Recognition of an ASCH domain by a nanobody

An arginine on a loop of the target meets two loops of the starting binder at once, hydrogen-bonding to a tyrosine from one and forming a salt bridge with an aspartate from the other. The target is an ASCH domain-containing protein from Terriglobales, and the binder is a nanobody. All structures and binding effects described here are predictions, and none comes from a measurement.

Target sequence: MGLYNFQKRFVPDILAGRKRHTIRAERAHPDVPGNTLHLYTGLRQKGAKLLMRVCCTKVENIRISLNGVITVDDIALSNDECEQLARRDGFLGRRSFMAFWKGRLPFEGHIIHWKFEGKQ

Starting binder: QVQLQESGGGLVQPGGSLRLSCAASGSTFRPLYMGWYRQTPGNQRELVATISILGSTYYADSLKGRFTISRENAENTVYLQMNSLKPEDTAIYYCKYEIDYDFVADFDYWGQGTQVTVSS

The predicted pose of the binder on its target:
Amino acid sequence: MGLYNFQKRFVPDILAGRKRHTIRAERAHPDVPGNTLHLYTGLRQKGAKLLMRVCCTKVENIRISLNGVITVDDIALSNDECEQLARRDGFLGRRSFMAFWKGRLPFEGHIIHWKFEGKQ
Amino acid sequence: QVQLQESGGGLVQPGGSLRLSCAASGSTFRPLYMGWYRQTPGNQRELVATISILGSTYYADSLKGRFTISRENAENTVYLQMNSLKPEDTAIYYCKYEIDYDFVADFDYWGQGTQVTVSS
Repeated sequence: MGLYNFQKRFVPDILAGRKRHTIRAERAHPDVPGNTLHLYTGLRQKGAKLLMRVCCTKVENIRISLNGVITVDDIALSNDECEQLARRDGFLGRRSFMAFWKGRLPFEGHIIHWKFEGKQ
Repeated sequence: QVQLQESGGGLVQPGGSLRLSCAASGSTFRPLYMGWYRQTPGNQRELVATISILGSTYYADSLKGRFTISRENAENTVYLQMNSLKPEDTAIYYCKYEIDYDFVADFDYWGQGTQVTVSS
């Protein structure tokens, strides 16, 4: 069962169900759809807090090139799709999302989605 | 900078046991996952086992029941108890630490490796 640690800035969006996925590098034992994900904040510090346990619904491959081109399952995203991805991931938009990735590119990993136990 | 040091490898007869350990130097952080991999000449490293910061474990299917992973969080030390060793278990065993900060700290730290040789 996978543990996912989050920065405090993402916690409100996770608890409200606005953020329903996370982008992570490959793990030794990757989660697959149907697995339970354990969402935490503060795991490596005092006051670790379990936010929720959720069901993984989908795992997509993602690459972000040195020039900032985002490819999901081998399909490059349009500017609008990048904007939407950034907002769903808990950023204000594409600009703040790409600023987070500065110094971390190129990146290859997964988008791990979960079901929020609540309303549409 | 983090350095990982494996120990406990060596030569053992079939059916014997070994206990591998791996400790980190140069840091006091606690990795989210620790694990063991092994590699034979000409092949890719294969996963043996992982353990999370909360103690949940995963084992490669063919190795479950003979090997046990454990960790000591206070010392950032991971262990692999290997029982009922077979010649097929002969390999270089590597420890791996995974650090997770919602991408920023998903660094893979690898040990130098320790040789395990199972011979009649």

Numbering runs sequentially along each chain and follows no antibody scheme. The arginine is target R27, and its partners are binder Y33 in CDR1 and D100 in CDR3. The binder's CDR2 lies against target L3, Y40, L43 and H29, while CDR3 extends past target R24 and R44 to F100, W101 and R104. Each trial makes one or more replacements in the incumbent, the best design so far, and is judged against it.

Trial 1. Here V104I, in CDR3, keeps predicted binding steady. The valine rests against target R104, and the isoleucine does the same. Both are branched hydrocarbons suited to the nonpolar stem of an arginine, and the extra carbon appears to add nothing. The starting design remains the incumbent.

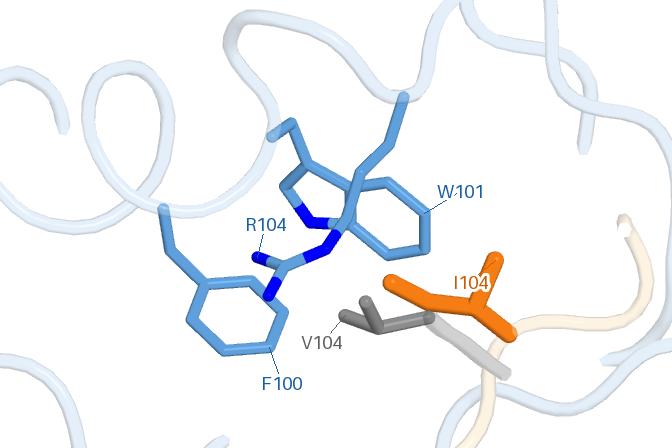
Binder V104I near target F100, W101 and R104, with the old binder laid onto the new pose, the old side chain gray, the new one orange and target residues blue. Throughout, dashed lines are the polar contacts of just the one model drawn; the description keeps to bonds found in a majority of the models.

Trial 2. The model suggests that D100S, in CDR3, leaves affinity for the target lower than before. The aspartate forms salt bridges with target R24 and R27, whereas the serine variant cannot be placed on the target with confidence. Serine is probably too short to engage these arginines well, and it has no charge to attract them from a distance. The aspartate stays.

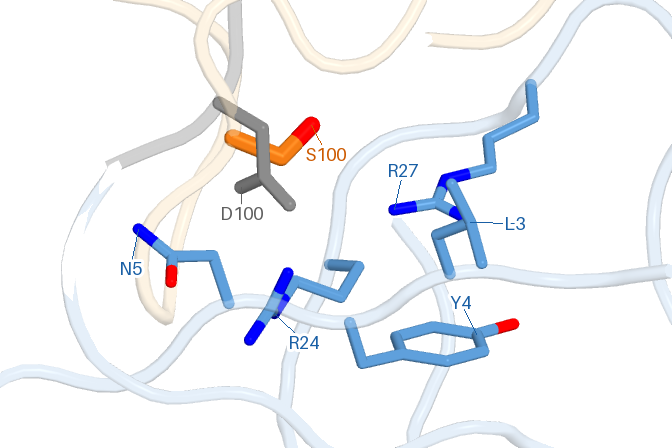
Binder D100S with target L3, Y4, N5, R24 and R27.

Trial 3. Under S52D and Y58W, both in CDR2, predicted binding is improved. Binder residue 52 touches target L3 as either serine or aspartate. At 58, the tyrosine lies against target H29, and the tryptophan keeps that contact while adding a hydrogen bond to the histidine. An indole offers both a broad face and an NH donor, which could explain the gain, but the two replacements are not tested separately. Both enter the incumbent.

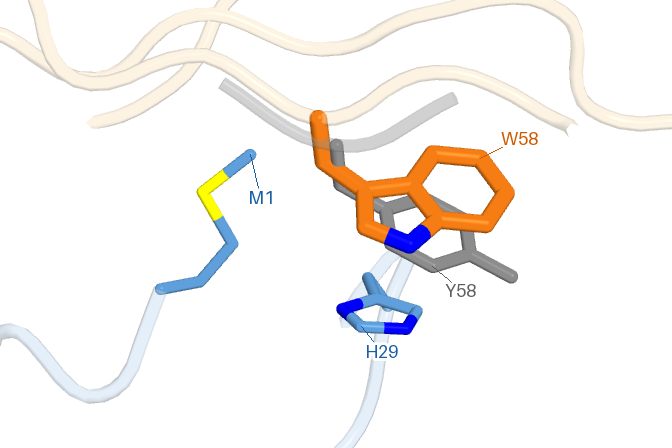
Binder Y58W with target M1 and H29.

Trial 4. With F103L in CDR3, the binder is expected to track the incumbent closely. The phenylalanine sits against target F100, while the leucine turns to target R44. Its neighbours adjust: binder D100 exchanges its salt bridge with target R27 for a hydrogen bond to N5, and binder D102 gains a backbone hydrogen bond to target Q7 but leaves F10. Binder V104 also parts from target W101. These changes seem to cancel, and the phenylalanine is retained.

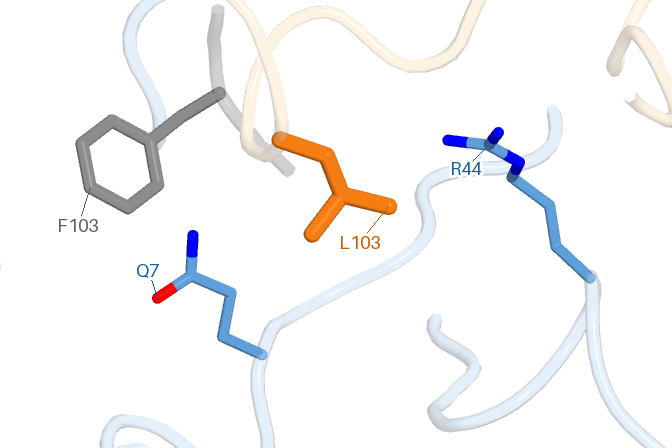
Binder F103L with target Q7 and R44, the old binder laid onto the new pose.

Trial 5. For D100Q, the computed result is tighter binding. The salt bridges to target R24 and R27 give way to hydrogen bonds with R27 and the backbone of target E26. Binder Y101 gains contact with target N5 and L43, while binder I53 leaves L43 and binder D102 leaves target F6 and F10. Negative charge therefore seems dispensable at 100, even beside two arginines. Glutamine is longer than aspartate and can both donate and accept hydrogen bonds, which may fit this loop better. It is carried forward.

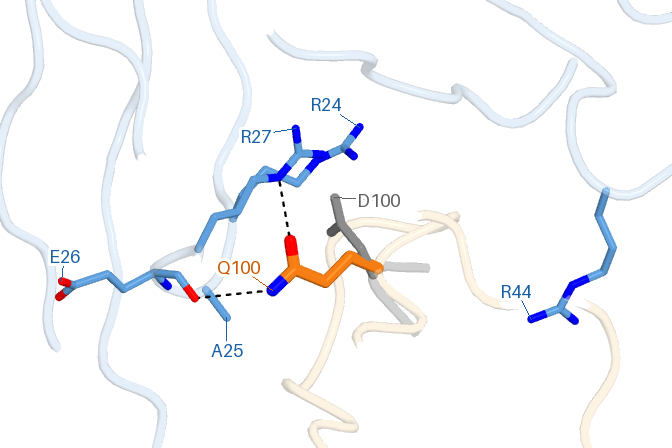
Binder D100Q with target R24, A25, E26, R27 and R44.

Trial 6. The F103L variant of the new incumbent is predicted to bind about as tightly as its parent. This time the leucine stays against target F100, just as the phenylalanine does. An aliphatic side chain apparently serves as well as a ring for this nonpolar contact. The incumbent is unchanged.

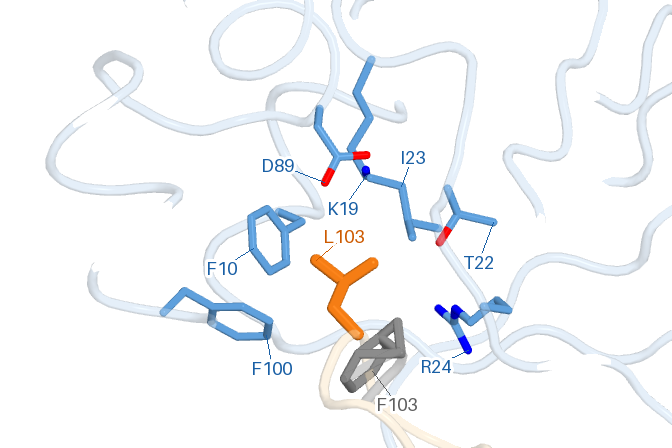
Binder F103L among target F10, I23, R24 and F100.

Trial 7. Here W58K and Q100S together lower predicted binding sharply. In the incumbent, the tryptophan lies against target H29 and hydrogen-bonds to it, and the glutamine bonds to target R27 and the E26 backbone. The variant has no reliable pose. Lysine lacks the indole's flat face and serine lacks the glutamine's reach, but this trial cannot divide the loss between them. Neither is kept.

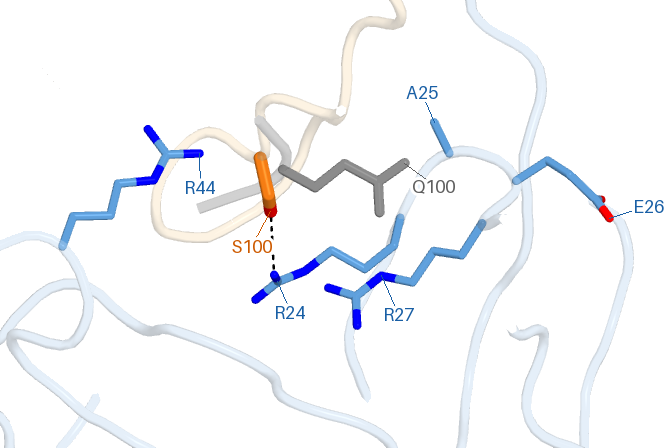
Binder Q100S with target R24, A25, E26, R27 and R44.

Trial 8. The model suggests that V104E leaves affinity far lower than before. The valine touches target F100 and R104, but the glutamate finds no lasting partner, despite the nearby arginine. The binder shifts: its Q100 loses the bond to the target E26 backbone, and its Y101 leaves target N5 and L43. New contacts from binder I53 to target L43 and binder F103 to target F91 do not compensate. The patch appears to favor hydrocarbon over a carboxylate, which is costly to strip of water. The valine stays.

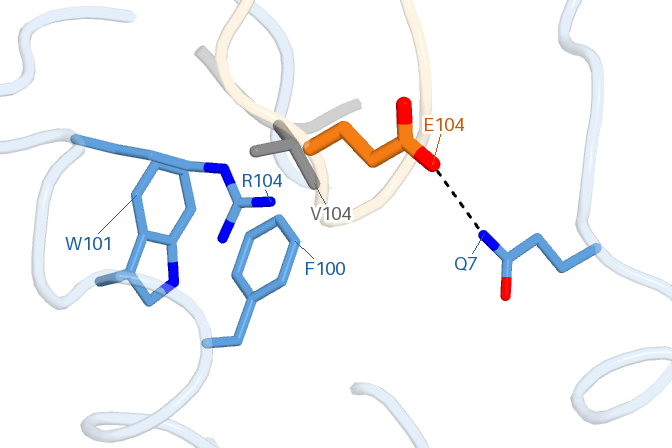
Binder V104E with target Q7, F100, W101 and R104.

Trial 9. Under Q100S and Y101F, adjacent in CDR3, predicted binding is severely impaired. The incumbent's glutamine bonds to target E26 and R27, while its tyrosine lies against target N5, L43 and R44 and makes a backbone hydrogen bond to N5. The variant's placement is too uncertain to show what survives. Phenylalanine lacks only the hydroxyl, so the serine is the likelier cause, though the pair does not establish this. Both are set aside.

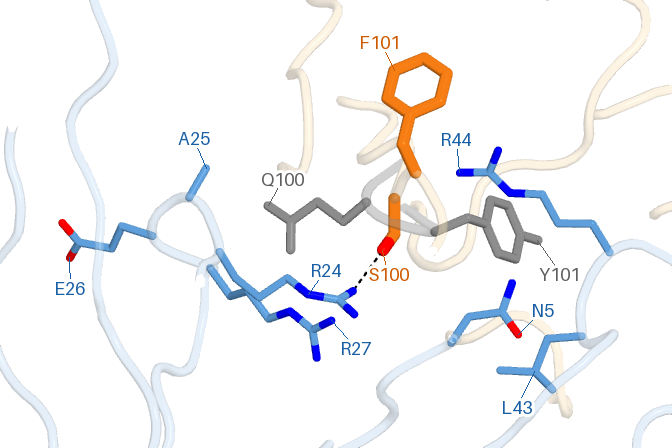
Binder Y101F and Q100S with target N5, E26, R27, L43 and R44.

Trial 10. With Q100S alone, the binder is expected to underperform the incumbent by a wide margin. The glutamine's hydrogen bonds to target R27 and the E26 backbone again give way to an unresolved pose, plausibly because serine cannot span the gap. This replacement is enough to produce a loss like those in trials 7 and 9, so those trials say little about W58K or Y101F. The glutamine is retained.

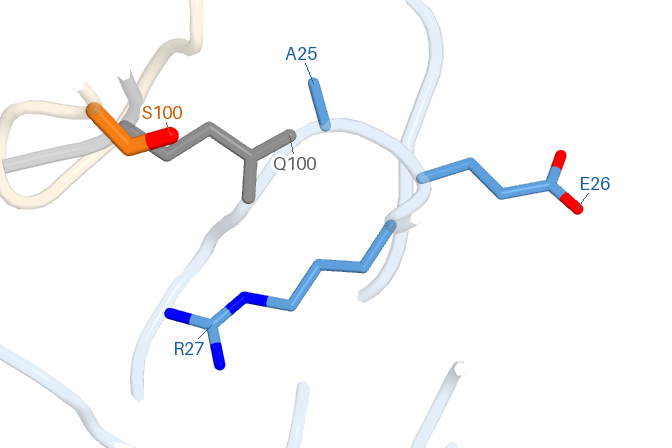
Binder Q100S with target A25, E26 and R27.

Trial 11. For Y33T in CDR1 and I53V in CDR2, computed binding is essentially unaltered. The tyrosine lies along target R27 and hydrogen-bonds to it and to the target L3 backbone, whereas the threonine makes no persistent contact. The isoleucine only grazes target L3 and L43, and the valine settles against L43. Binder T50 gains contact and a hydrogen bond with target H29, as binder W58 loses its own bond to H29 and binder V104 leaves target R104. The new contacts may offset the losses, so the tyrosine is dispensable at least in this combination. The incumbent stands.

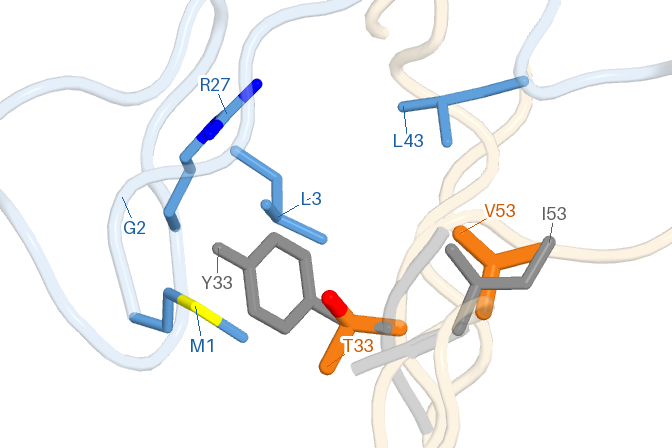
Binder Y33T and I53V with target M1, G2, L3, R27 and L43.

Trial 12. The variant carrying R30I in CDR1 and Q100S is predicted to bind far less tightly than the incumbent. The binder's R30 has no regular partner, and the isoleucine merely brushes target R44. The serine only skims target R27 and makes neither of the glutamine's hydrogen bonds. Binder E98 also loses its bond to the target A28 backbone, and binder Y101 leaves target L43. Q100S could account for the whole decline, and R30I does not rescue it. Neither is adopted.

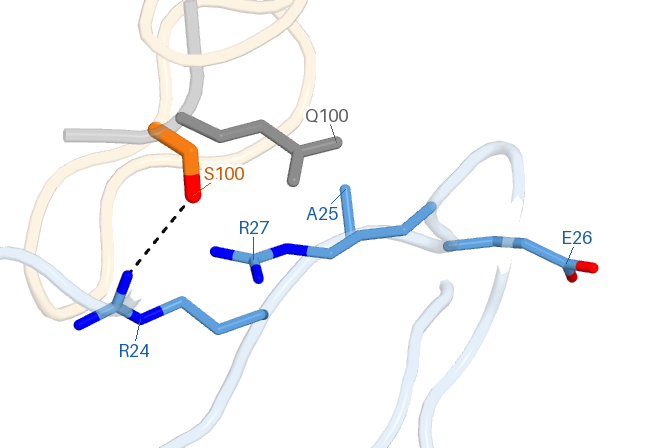
Binder Q100S with target R24, A25, E26 and R27.

Trial 13. Here L54F, in CDR2, raises predicted binding. Leucine and phenylalanine touch the same target residues, L3, Y40 and L43, and elsewhere binder F103 gains contact with target W101. The larger, flatter side chain probably covers this patch of leucines and tyrosine more fully. As a lone replacement, it can be credited with the gain, and it joins the incumbent.

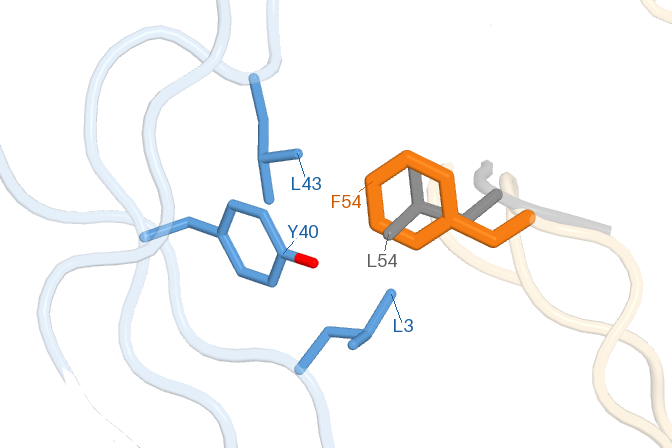
Binder L54F with target L3, Y40 and L43.

Trial 14. The model suggests that V104D leaves affinity much lower than before. The valine rests on target R104, while the aspartate variant finds no dependable position on the target. Both acids now fare badly where valine and isoleucine are tolerated, which suggests that the position needs nonpolar contact more than it needs a charge opposite to the arginine's. The valine is kept.

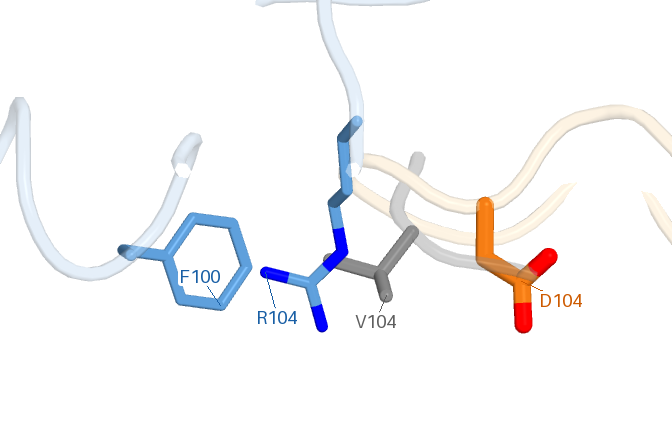
Binder V104D with target F100 and R104.

Trial 15. Under F103L, tried on the current incumbent, predicted binding is preserved. The phenylalanine here touches target I23, R24, F100 and W101. The leucine keeps F100 and picks up target F10 in place of the others, while binder Q100 comes to lie against target R27. Leucine is thus neutral in three backgrounds, suggesting that this region accepts more than one hydrophobic shape. The incumbent does not change.

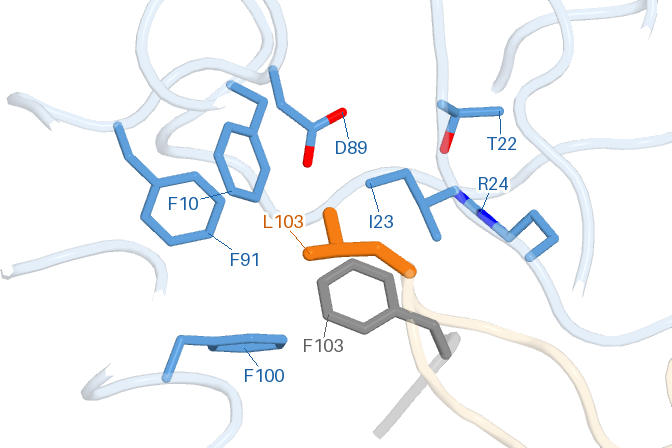
Binder F103L among target F10, I23, R24, F91 and F100.

Trial 16. With D52E in CDR2, the binder is expected to stay level with the incumbent. Either acid touches target L3 without forming a salt bridge, and binder E98 gains contact with target R27. Side-chain length seems to matter little at 52, and the aspartate remains.

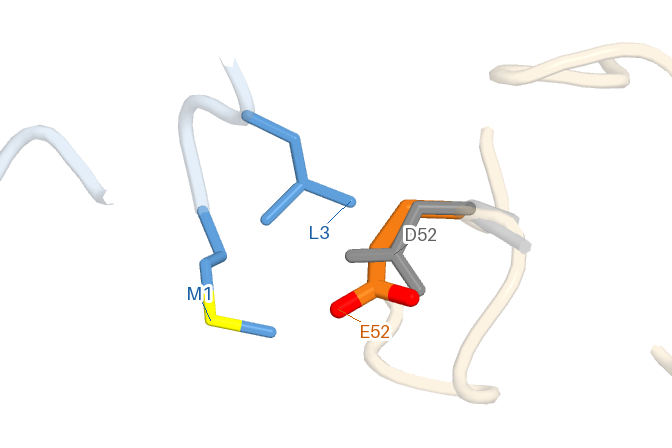
Binder D52E with target M1 and L3.

Trial 17. For F103M and V104P, both in CDR3, the computed result is stronger binding. The methionine keeps the phenylalanine's contacts with target R24 and W101, gives up I23 and F100, and adds A25 and a backbone hydrogen bond to target R104. The proline lies against target F100, whereas the valine touched R104. Binder E98 and Q100 both gain contact with target R27. A flexible methionine may fit the surface while a rigid, nonpolar proline steadies the loop, but neither is tested alone. The pair is carried forward.

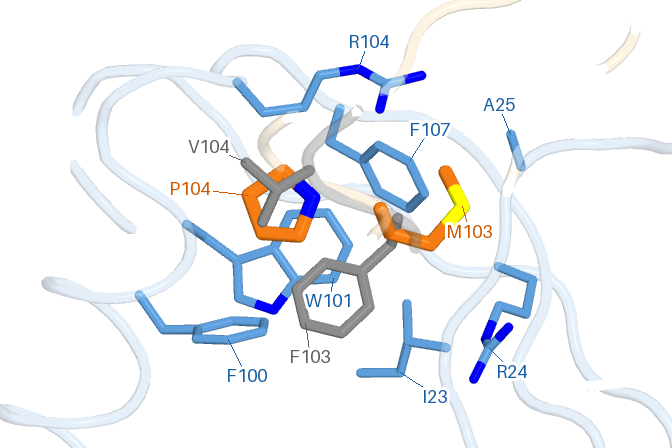
Binder F103M and V104P with target R24, A25, F100, W101 and R104.

Trial 18. The variant with Q100G and M103I is predicted to bind much less tightly than the incumbent. Glycine forfeits the glutamine's bonds to target E26 and R27, and its backbone bonds to target R44 instead, as does that of binder I99. The isoleucine touches target F100 but loses all the methionine's contacts. Binder Y37, E98 and Y101 withdraw from target A28, R27 and N5 respectively, although binder I53 reaches target L43 and binder D102 reaches target F6. The loss resembles that seen with serine at 100, but the isoleucine may contribute. Neither replacement is kept.

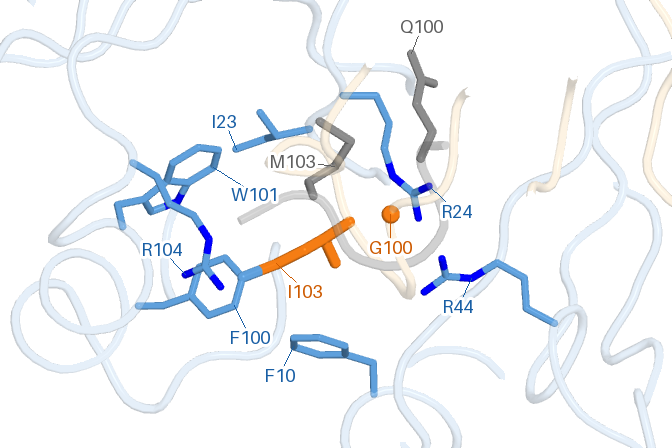
Binder M103I and Q100G with target R24, R44, F100, W101 and R104.

The best design is the one from trial 17, carrying S52D, L54F, Y58W, D100Q, F103M and V104P. It is predicted to bind far better than the starting nanobody, and its interface is modelled with confidence.

Final binder: QVQLQESGGGLVQPGGSLRLSCAASGSTFRPLYMGWYRQTPGNQRELVATIDIFGSTWYADSLKGRFTISRENAENTVYLQMNSLKPEDTAIYYCKYEIQYDMPADFDYWGQGTQVTVSS

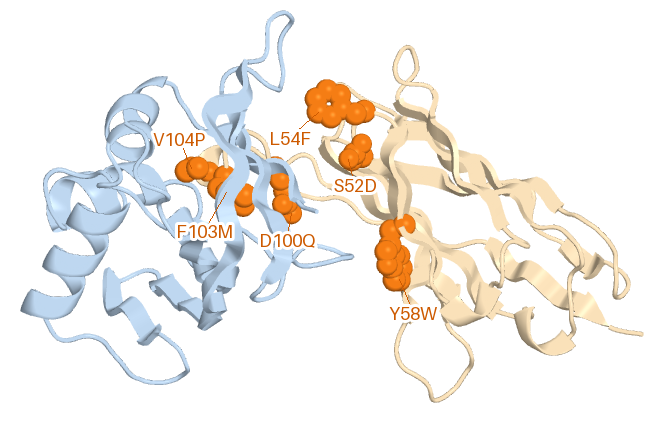
The whole final complex, with the target pale blue, the binder pale orange and the side chains that differ from the start as orange spheres.

The predictions favor a binder that pairs hydrogen bonds to the target's E26–H29 loop with nonpolar contact on the neighbouring patches. At binder position 100 they favor a polar side chain with enough reach for target R27 and the E26 backbone, with glutamine ahead of aspartate. At binder 54 they favor phenylalanine over leucine against target L3, Y40 and L43. Tryptophan at binder 58 appears to suit target H29, though its benefit is seen only alongside aspartate at 52, where glutamate serves equally well. Binder 103 and 104 do best as hydrophobic residues facing target F100, W101 and R104, with methionine and proline the best pair tried. Binder Y33, E98 and Y101 also contribute to the final interface, although none is tested alone.

The predictions argue against serine at binder 100, probably glycine there too, and either acid at binder 104. Although the site is rich in arginine, they give no general advantage to negative charge: a neutral amide is preferred beside target R27, and hydrocarbon beside target R104.